# Side-chain swaps in a nanobody modelled against a CopG family regulator

The target was a bacterial CopG family transcriptional regulator, possibly a single domain of the full protein. Its modelled binding site combined helical surface with neighbouring loops.

Target sequence: MTTQQVTIELPEPIFRQLVRIAEATHQPVEALVTQSVISNLPPFTENAPTDIQPELLRMQTVDKDELKAIAYAQVEPSDRERHLNLLKKNEEDLLTAEERQELTALRLAADHLMLRKAYAWSILRWRGQRIPPLQDLPVSL

Starting nanobody (VHH) sequence: QLQLVESGGGLVQAGGSMRLSCAASRNVLGYLMGWHRQAPGKQRELVAKILLSRTDYADSVKGRFTISRDNTKNTVYLQMNSLKVEDTAVYYCAASAFFIPERYWGQGTQVTVSS

Here is the predicted structure of the unmutated complex.
């Protein structure tokens, strides 16, 4: 695993809070900083196919209702039926060249939908765990 | 904790074939699975990867190596054909979670191609 080193300056009250947590949990302050940074980053996209990565990055800014629509999306029933029929013909070695090309396209489309749905769910989970930015919190008096 | 165990390595003559296996300790459907190799004195390099139905290969092995998976056995395979002496290396199985920066490695299996 390759790591990179970064030097940062923290406000004194924040540093003290990290020290108290580190002592209570028996872990180094550096580990808490690393965990905090990772937890606040959006879900990782670098393991997805390169041609899909820009789409996934744009999804990071999509609102909750739109994300749910993506997360619940389904393959059209006719496409699902066609895909299953072609898979059966493939098992029997009965595909034409045109049908093999169609099966490949259906497989890629299904993969694309699966990745979109999985990423949408990962964003929904990430937003539910992330501490809101200070500017979004009510001001307490 | 995901554990990966490679097997199938050994000695093979140039031009021969060999199949490597990577057994996972649990279901890996949600993972990018891959094979990497490290030749003596060289850096570890990606050989092949598989994500769902998509596969990708290093240029040096395209057409000779095939990655595949059997989800019922939690196993990923690397079929290596037309082996060259340059393919001699320790081969490592890797698994990367879909959308978090976690990666798991096996212990490696030696492949030696003799002329």

Residues were numbered sequentially along each chain, not by an antibody scheme. In the starting model, the binder's CDR2 loop lay near target Pro49 and the helix bearing Asp111, while CDR1 met target Asn47 and CDR3 reached target Phe44 and Tyr119. All complexes were computed, and all binding outcomes were predictions drawn from them rather than measurements.

Each variant was made from, and compared with, the reference: the best design up to that point, initially the starting sequence.

## p.Leu52Ala

Binding was examined for the CDR2 variant p.Leu52Ala, and the prediction was a loss relative to the reference. Binder Leu52 had rested against target Asp111, Met114 and Leu115. With alanine, the binder could not be placed reliably, perhaps because a methyl group was too small to fill that space.

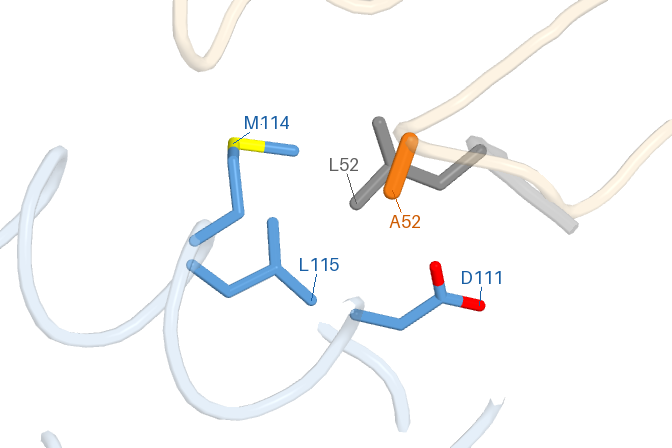
Close-up of p.Leu52Ala, with the old side chain in gray, the new one in orange, and target Asp111, Met114 and Leu115 in blue. These views use one predicted model apiece and draw its polar contacts as dashes; the text counts only contacts that most of the models share.

## p.Leu52Phe

The p.Leu52Phe swap was expected to weaken the complex. Leucine's contacts with the target helix gave way to an uncertain binding geometry. Since phenylalanine is also hydrophobic, its bulk or flat shape may have fitted poorly.

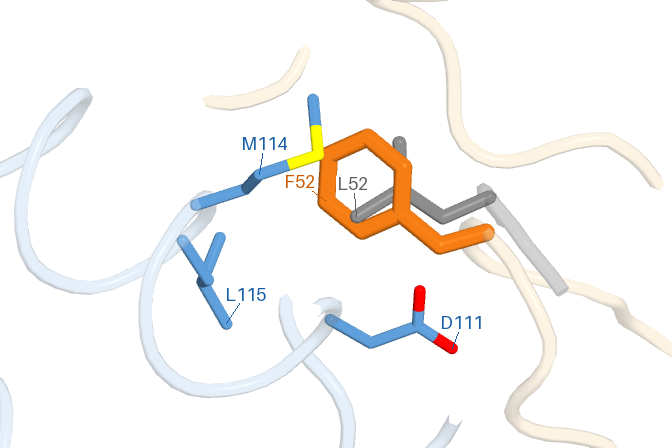
The p.Leu52Phe swap beside target Asp111, Met114 and Leu115.

## p.Gly30Leu

With p.Gly30Leu included in CDR1, the binder was predicted to outbind the reference by a wide margin. Glycine had made no consistent target contact, whereas leucine reached target Met114 and Ala118, plausibly burying more nonpolar surface.

Elsewhere, binder Ser96 gained a hydrogen bond to target Asn47, and binder Phe98 met target Tyr119. Binder Leu51, Ala97 and Phe99 lost their respective links to target Pro49, Asn47 and Ala118. This variant became the reference.

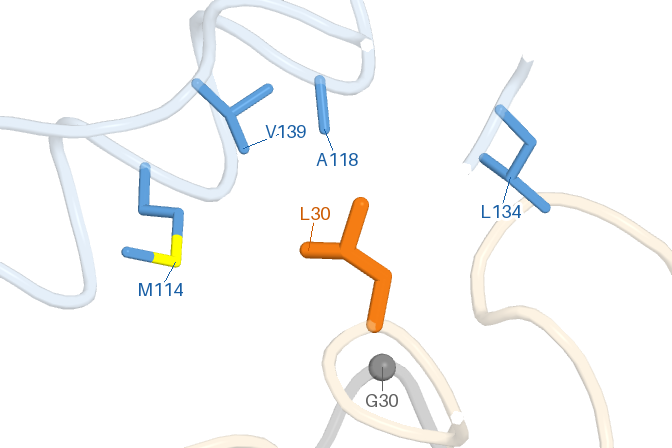
The p.Gly30Leu swap with target Met114, Ala118, Leu134 and Val139.

## p.Phe98Gly

Compared with the reference, p.Phe98Gly in CDR3 was predicted to reduce affinity sharply. Binder Phe98 had lain against target Leu115, Ala118 and Tyr119, and the glycine variant yielded no dependable arrangement. Besides removing the ring, glycine frees the backbone, which may have left the loop too mobile.

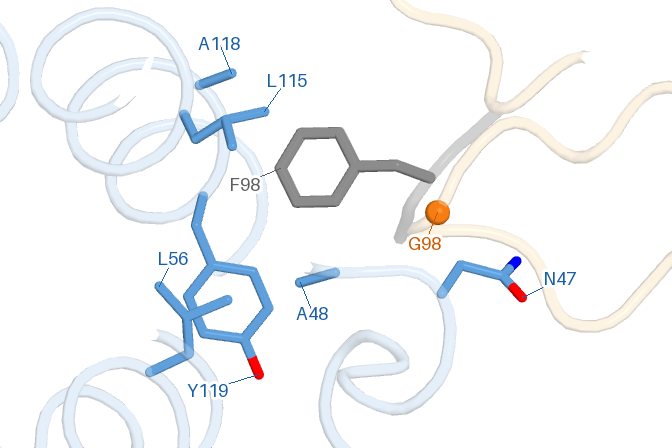
The p.Phe98Gly variant laid onto the earlier design's pose, near target Leu115, Ala118 and Tyr119.

## p.Phe98Pro

When the binder was altered by p.Phe98Pro, its predicted grip stayed about the same. Proline kept none of the ring's contacts. Binder Leu51 gained contact with target Ala48 and Pro49, and binder Ser96 traded its hydrogen bond to target Asn47 for simple packing. Binder Phe99 and Glu102 parted from target Ser122 and Met1, respectively.

Proline's rigidity and the repacking around it may have offset the missing ring. The reference kept Phe98.

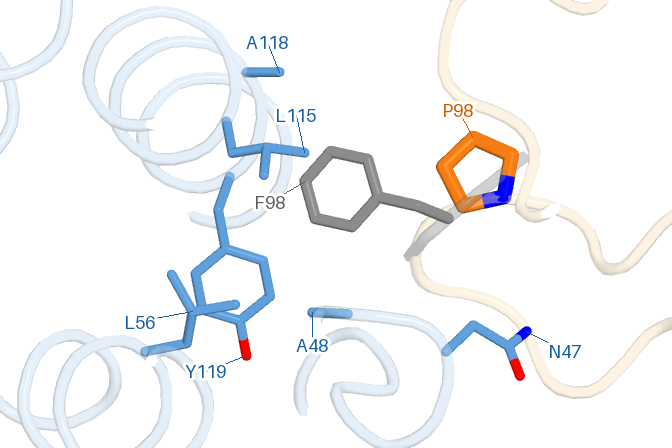
The p.Phe98Pro swap among target Asn47, Ala48, Leu115, Ala118 and Tyr119.

## p.Ser53Thr

Under p.Ser53Thr in CDR2, computed affinity held roughly steady. Both residues hydrogen-bonded to target Asp111 through backbone and side chain, although threonine leaned on Asp111 where serine had touched target Arg107. The shared hydroxyl, a good partner for a carboxylate, probably explained the tolerance. Ser53 was retained.

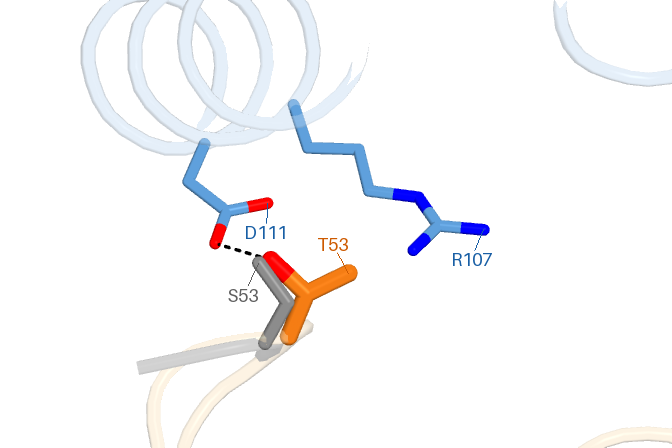
The p.Ser53Thr swap next to target Arg107 and Asp111.

## p.Leu52Ile

For the p.Leu52Ile variant, modelled binding showed a loss relative to the reference. Isoleucine touched target Asp111, Met114 and Leu115 just as leucine had, so the contacts did not explain the decline. Taken with alanine and phenylalanine, the result suggested a preference for leucine's particular shape.

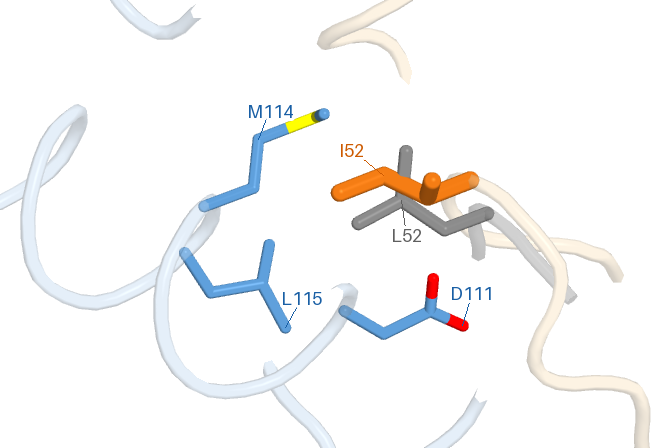
The p.Leu52Ile swap facing target Asp111, Met114 and Leu115.

## p.Phe99Thr

The CDR3 swap p.Phe99Thr was expected to weaken the complex greatly. Binder Phe99 had formed a main-chain hydrogen bond with the backbone of target Phe44 while contacting target Tyr119, Ser122 and Leu134. Threonine left the binder's position unresolved. Because it could in principle make the same backbone bond, the lost ring or the added β-branching seemed a likelier cause.

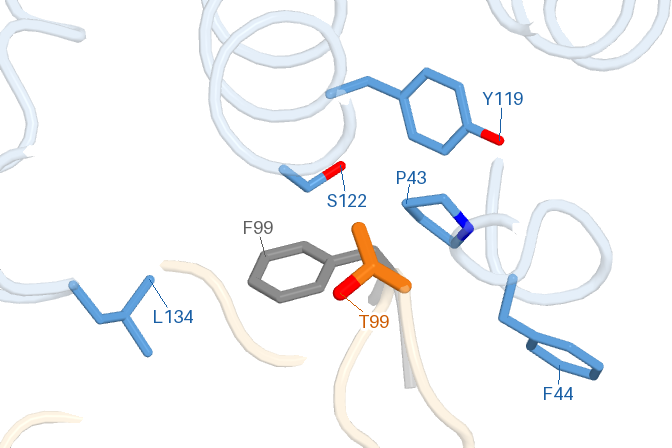
The p.Phe99Thr variant laid onto the earlier design's pose, with target Phe44, Tyr119, Ser122 and Leu134.

## p.Glu102Pro

Carrying p.Glu102Pro in CDR3, the binder was predicted to fall far short of the reference. Binder Glu102 had contacted only target Met1, yet no trustworthy complex emerged with proline. Proline restricts the backbone and lacks an amide hydrogen, so it may have distorted the loop here.

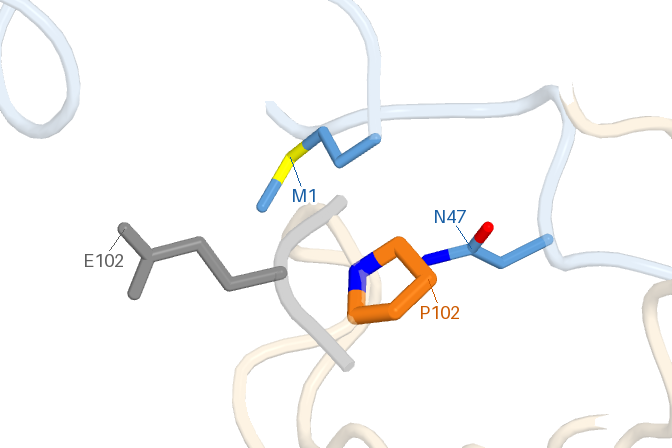
The p.Glu102Pro swap near target Met1 and Asn47.

## p.Arg54Leu

Relative to the reference, p.Arg54Leu in CDR2 was predicted to roughly preserve affinity. Binder Arg54 had touched target Pro49 and Ile52 and formed a salt bridge with target Asp51. Leucine met target Asp111 instead, and binder Glu102 lost contact with target Met1. The salt bridge thus appeared replaceable, but the swap was not carried forward.

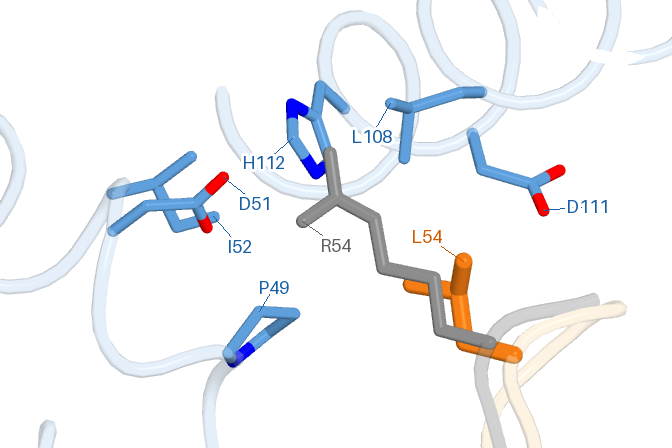
The p.Arg54Leu swap with target Pro49, Asp51, Ile52 and Asp111.

## p.Arg54Trp

Altering the binder by p.Arg54Trp tightened its modelled grip. Tryptophan gave up arginine's salt bridge but kept target Pro49 and Ile52, and added target Leu108, Asp111, His112 and Leu115. The broad indole ring probably spanned the loop and helices more fully than arginine or leucine could. This variant, also carrying Leu30, became the reference.

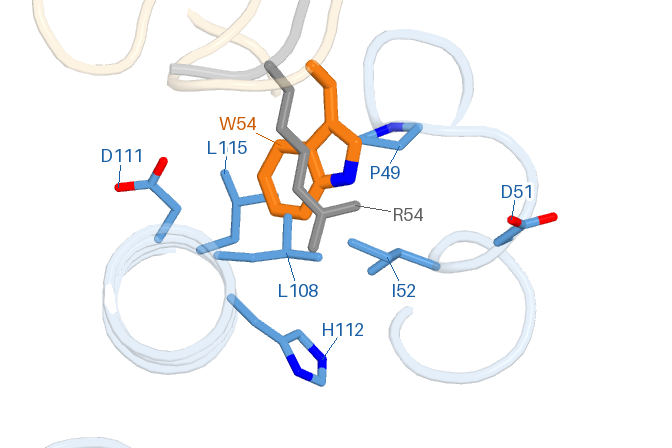
The p.Arg54Trp swap among target Pro49, Asp51, Ile52, Leu108, Asp111, His112 and Leu115.

## p.Leu51Arg

Under p.Leu51Arg in CDR2, predicted affinity fell steeply. Leucine had adjoined target Leu115, whereas arginine lay against target Pro49. Binder Trp54 lost target Ile52, and binder Phe98 exchanged target Ala118 and Tyr119 for Asn47.

A new backbone hydrogen bond from binder Ala97 to target Asn47, and contact between binder Phe99 and target Ala118, did not make up the difference. A long, charged side chain probably disturbed this nonpolar region.

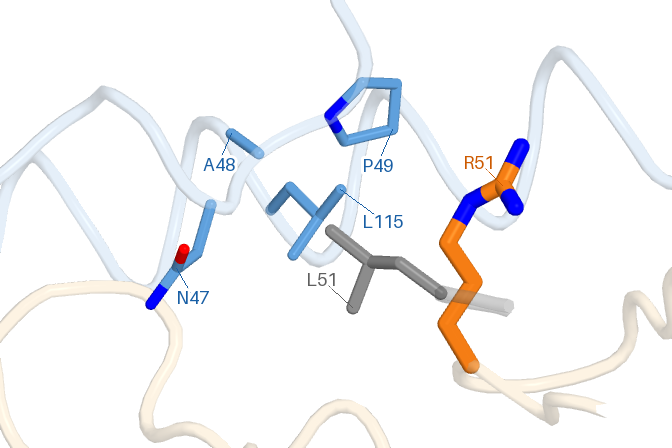
The p.Leu51Arg swap beside target Asn47, Ala48, Pro49 and Leu115.

## p.Phe99Val

Binding was computed for p.Phe99Val, and the result was a large loss against the reference. The binder shifted, leaving valine against target Val75 and Met114 in place of Phe44, Tyr119 and Ser122. Binder Leu29 also lost target Met114, and binder Trp54 lost target Ile52. As with threonine, a small β-branched residue seemed unable to anchor CDR3.

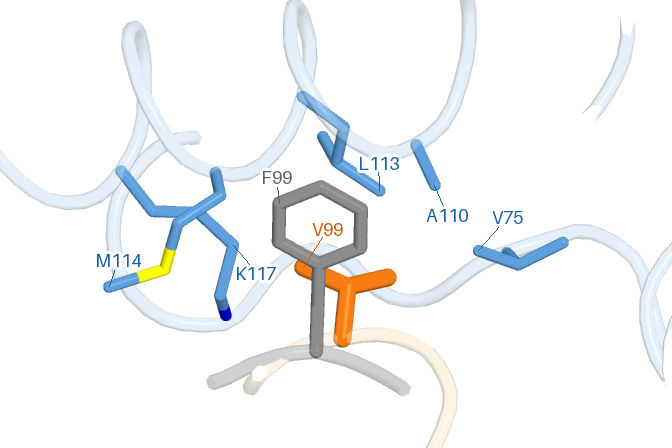
The p.Phe99Val swap, with the old binder laid onto the new pose, near target Val75, Met114 and Lys117.

## p.Ser96Arg

The CDR3 swap p.Ser96Arg was expected to weaken the complex severely. Serine had hydrogen-bonded to target Asn47, which arginine only grazed. The binder moved, and the backbone hydrogen bond between its Ile100 and target Asn47 disappeared. Arginine was probably too long for this close polar contact.

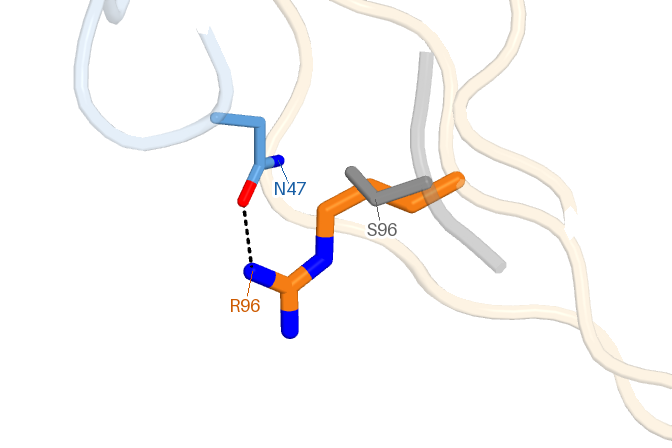
The p.Ser96Arg swap next to target Asn47.

## p.Ser96Ile

With p.Ser96Ile present, the binder was predicted to underperform the reference substantially. Isoleucine, which has no hydroxyl, made only marginal contact with target Asn47, and binder Ile100 again lost its bond to that residue. Binder Phe98 gained target Ala48 but lost Ala118. Both swaps at this position pointed to a need for a small hydrogen-bonding side chain.

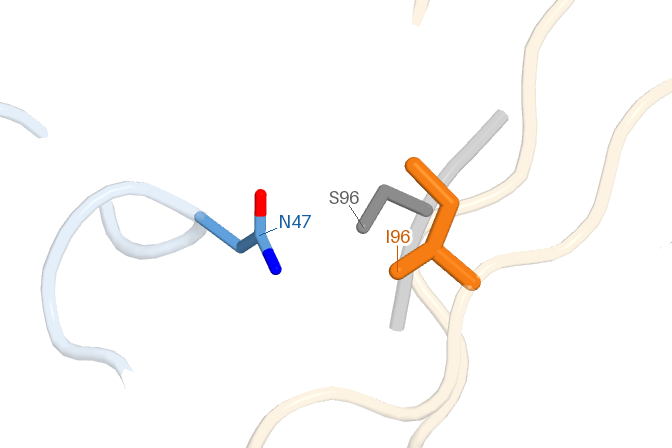
The p.Ser96Ile swap alongside target Asn47.

## p.Pro101Tyr

Compared with the reference, p.Pro101Tyr in CDR3 was predicted to reduce affinity. Tyrosine kept proline's contact with target Phe44 and added target Met1, while binder Tyr31 reached target Leu134. These additions did not account for the decline, which may have reflected the loss of proline's backbone restraint.

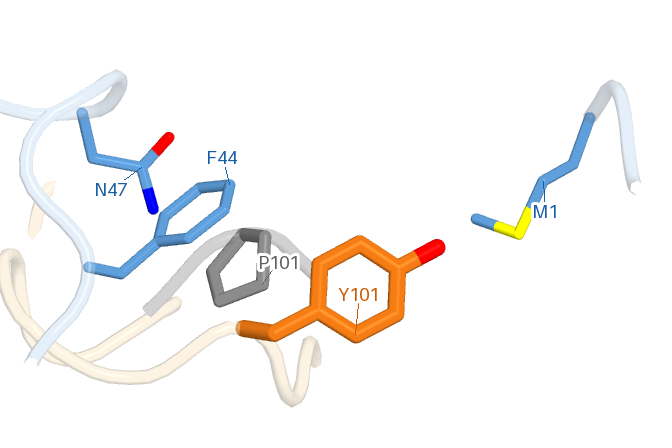
The p.Pro101Tyr swap with target Met1, Phe44 and Asn47.

## p.Phe98Met

The binder was altered by p.Phe98Met, and its predicted grip loosened. Methionine retained target Leu115 but exchanged Ala118 and Tyr119 for Asn47 and Ala48. Binder Phe99 gained target Leu115 and lost Ser122, while binder Leu30 and Leu52 lost target Met114 and Leu115, respectively. Flexible methionine, like glycine, may have organised the loop less well than phenylalanine or proline.

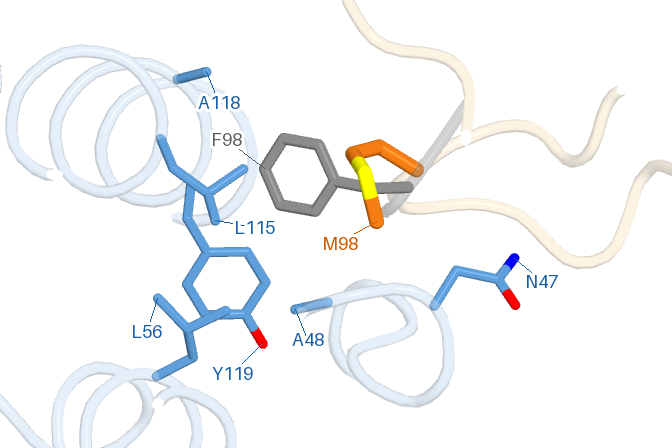
The p.Phe98Met swap among target Asn47, Ala48, Leu115, Ala118 and Tyr119.

## p.Ile100Tyr

Under p.Ile100Tyr in CDR3, expected affinity was essentially unchanged. Both residues hydrogen-bonded to target Asn47 through the binder backbone, which probably made side-chain identity less important. The reference kept Ile100.

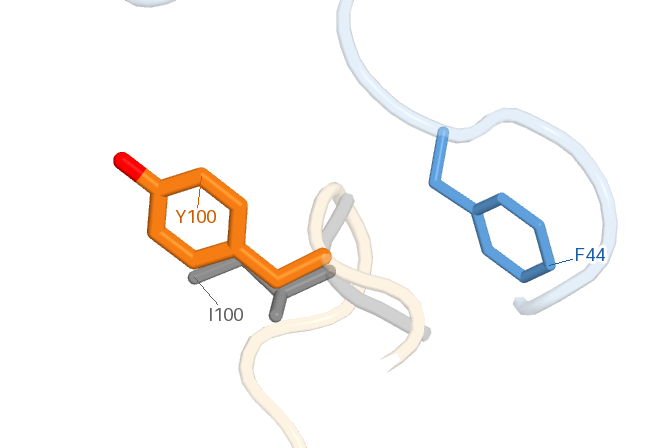
The p.Ile100Tyr swap near target Phe44.

## The design carrying p.Gly30Leu and p.Arg54Trp

The best design overall combined p.Gly30Leu and p.Arg54Trp. It was predicted to bind far better than the starting nanobody, although confidence in its modelled interface was moderate.

Final sequence: QLQLVESGGGLVQAGGSMRLSCAASRNVLLYLMGWHRQAPGKQRELVAKILLSWTDYADSVKGRFTISRDNTKNTVYLQMNSLKVEDTAVYYCAASAFFIPERYWGQGTQVTVSS

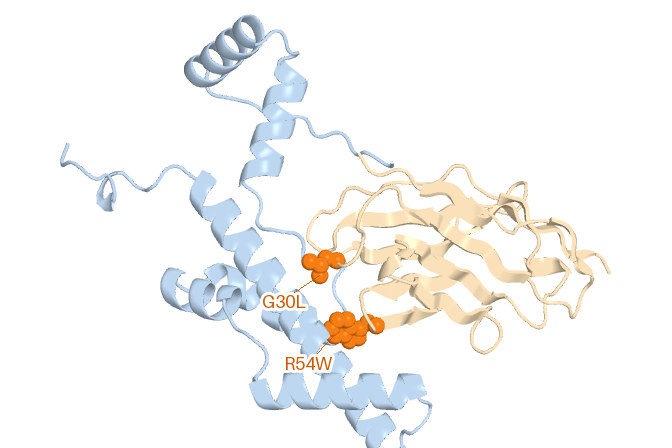
The whole final complex, with the target in pale blue, the binder in pale orange, and the side chains from p.Gly30Leu and p.Arg54Trp as orange spheres.

## What the predictions favoured

The predictions favoured hydrophobic coverage of the target helix around Met114 and Leu115, supplied by binder leucines at positions 30, 51 and 52. At binder position 54, a broad aromatic ring reaching from target Pro49 to His112 was preferred to a salt bridge. Binder Phe99 appeared to anchor CDR3 against target Tyr119 and Ser122.

The favoured polar contacts came from small hydroxyl-bearing binder residues: serine or threonine at 53 for target Asp111, and serine at 96 for target Asn47. Loop shape also seemed to matter, with phenylalanine or proline preferred at binder position 98 and proline at 101. Binder position 100, which bonded through its backbone, accepted either isoleucine or tyrosine.

In the binder, the models argued against arginine at 51, a change of size or branching at 52, bulky residues at 96, glycine or methionine at 98, small β-branched residues at 99, tyrosine at 101 and proline at 102.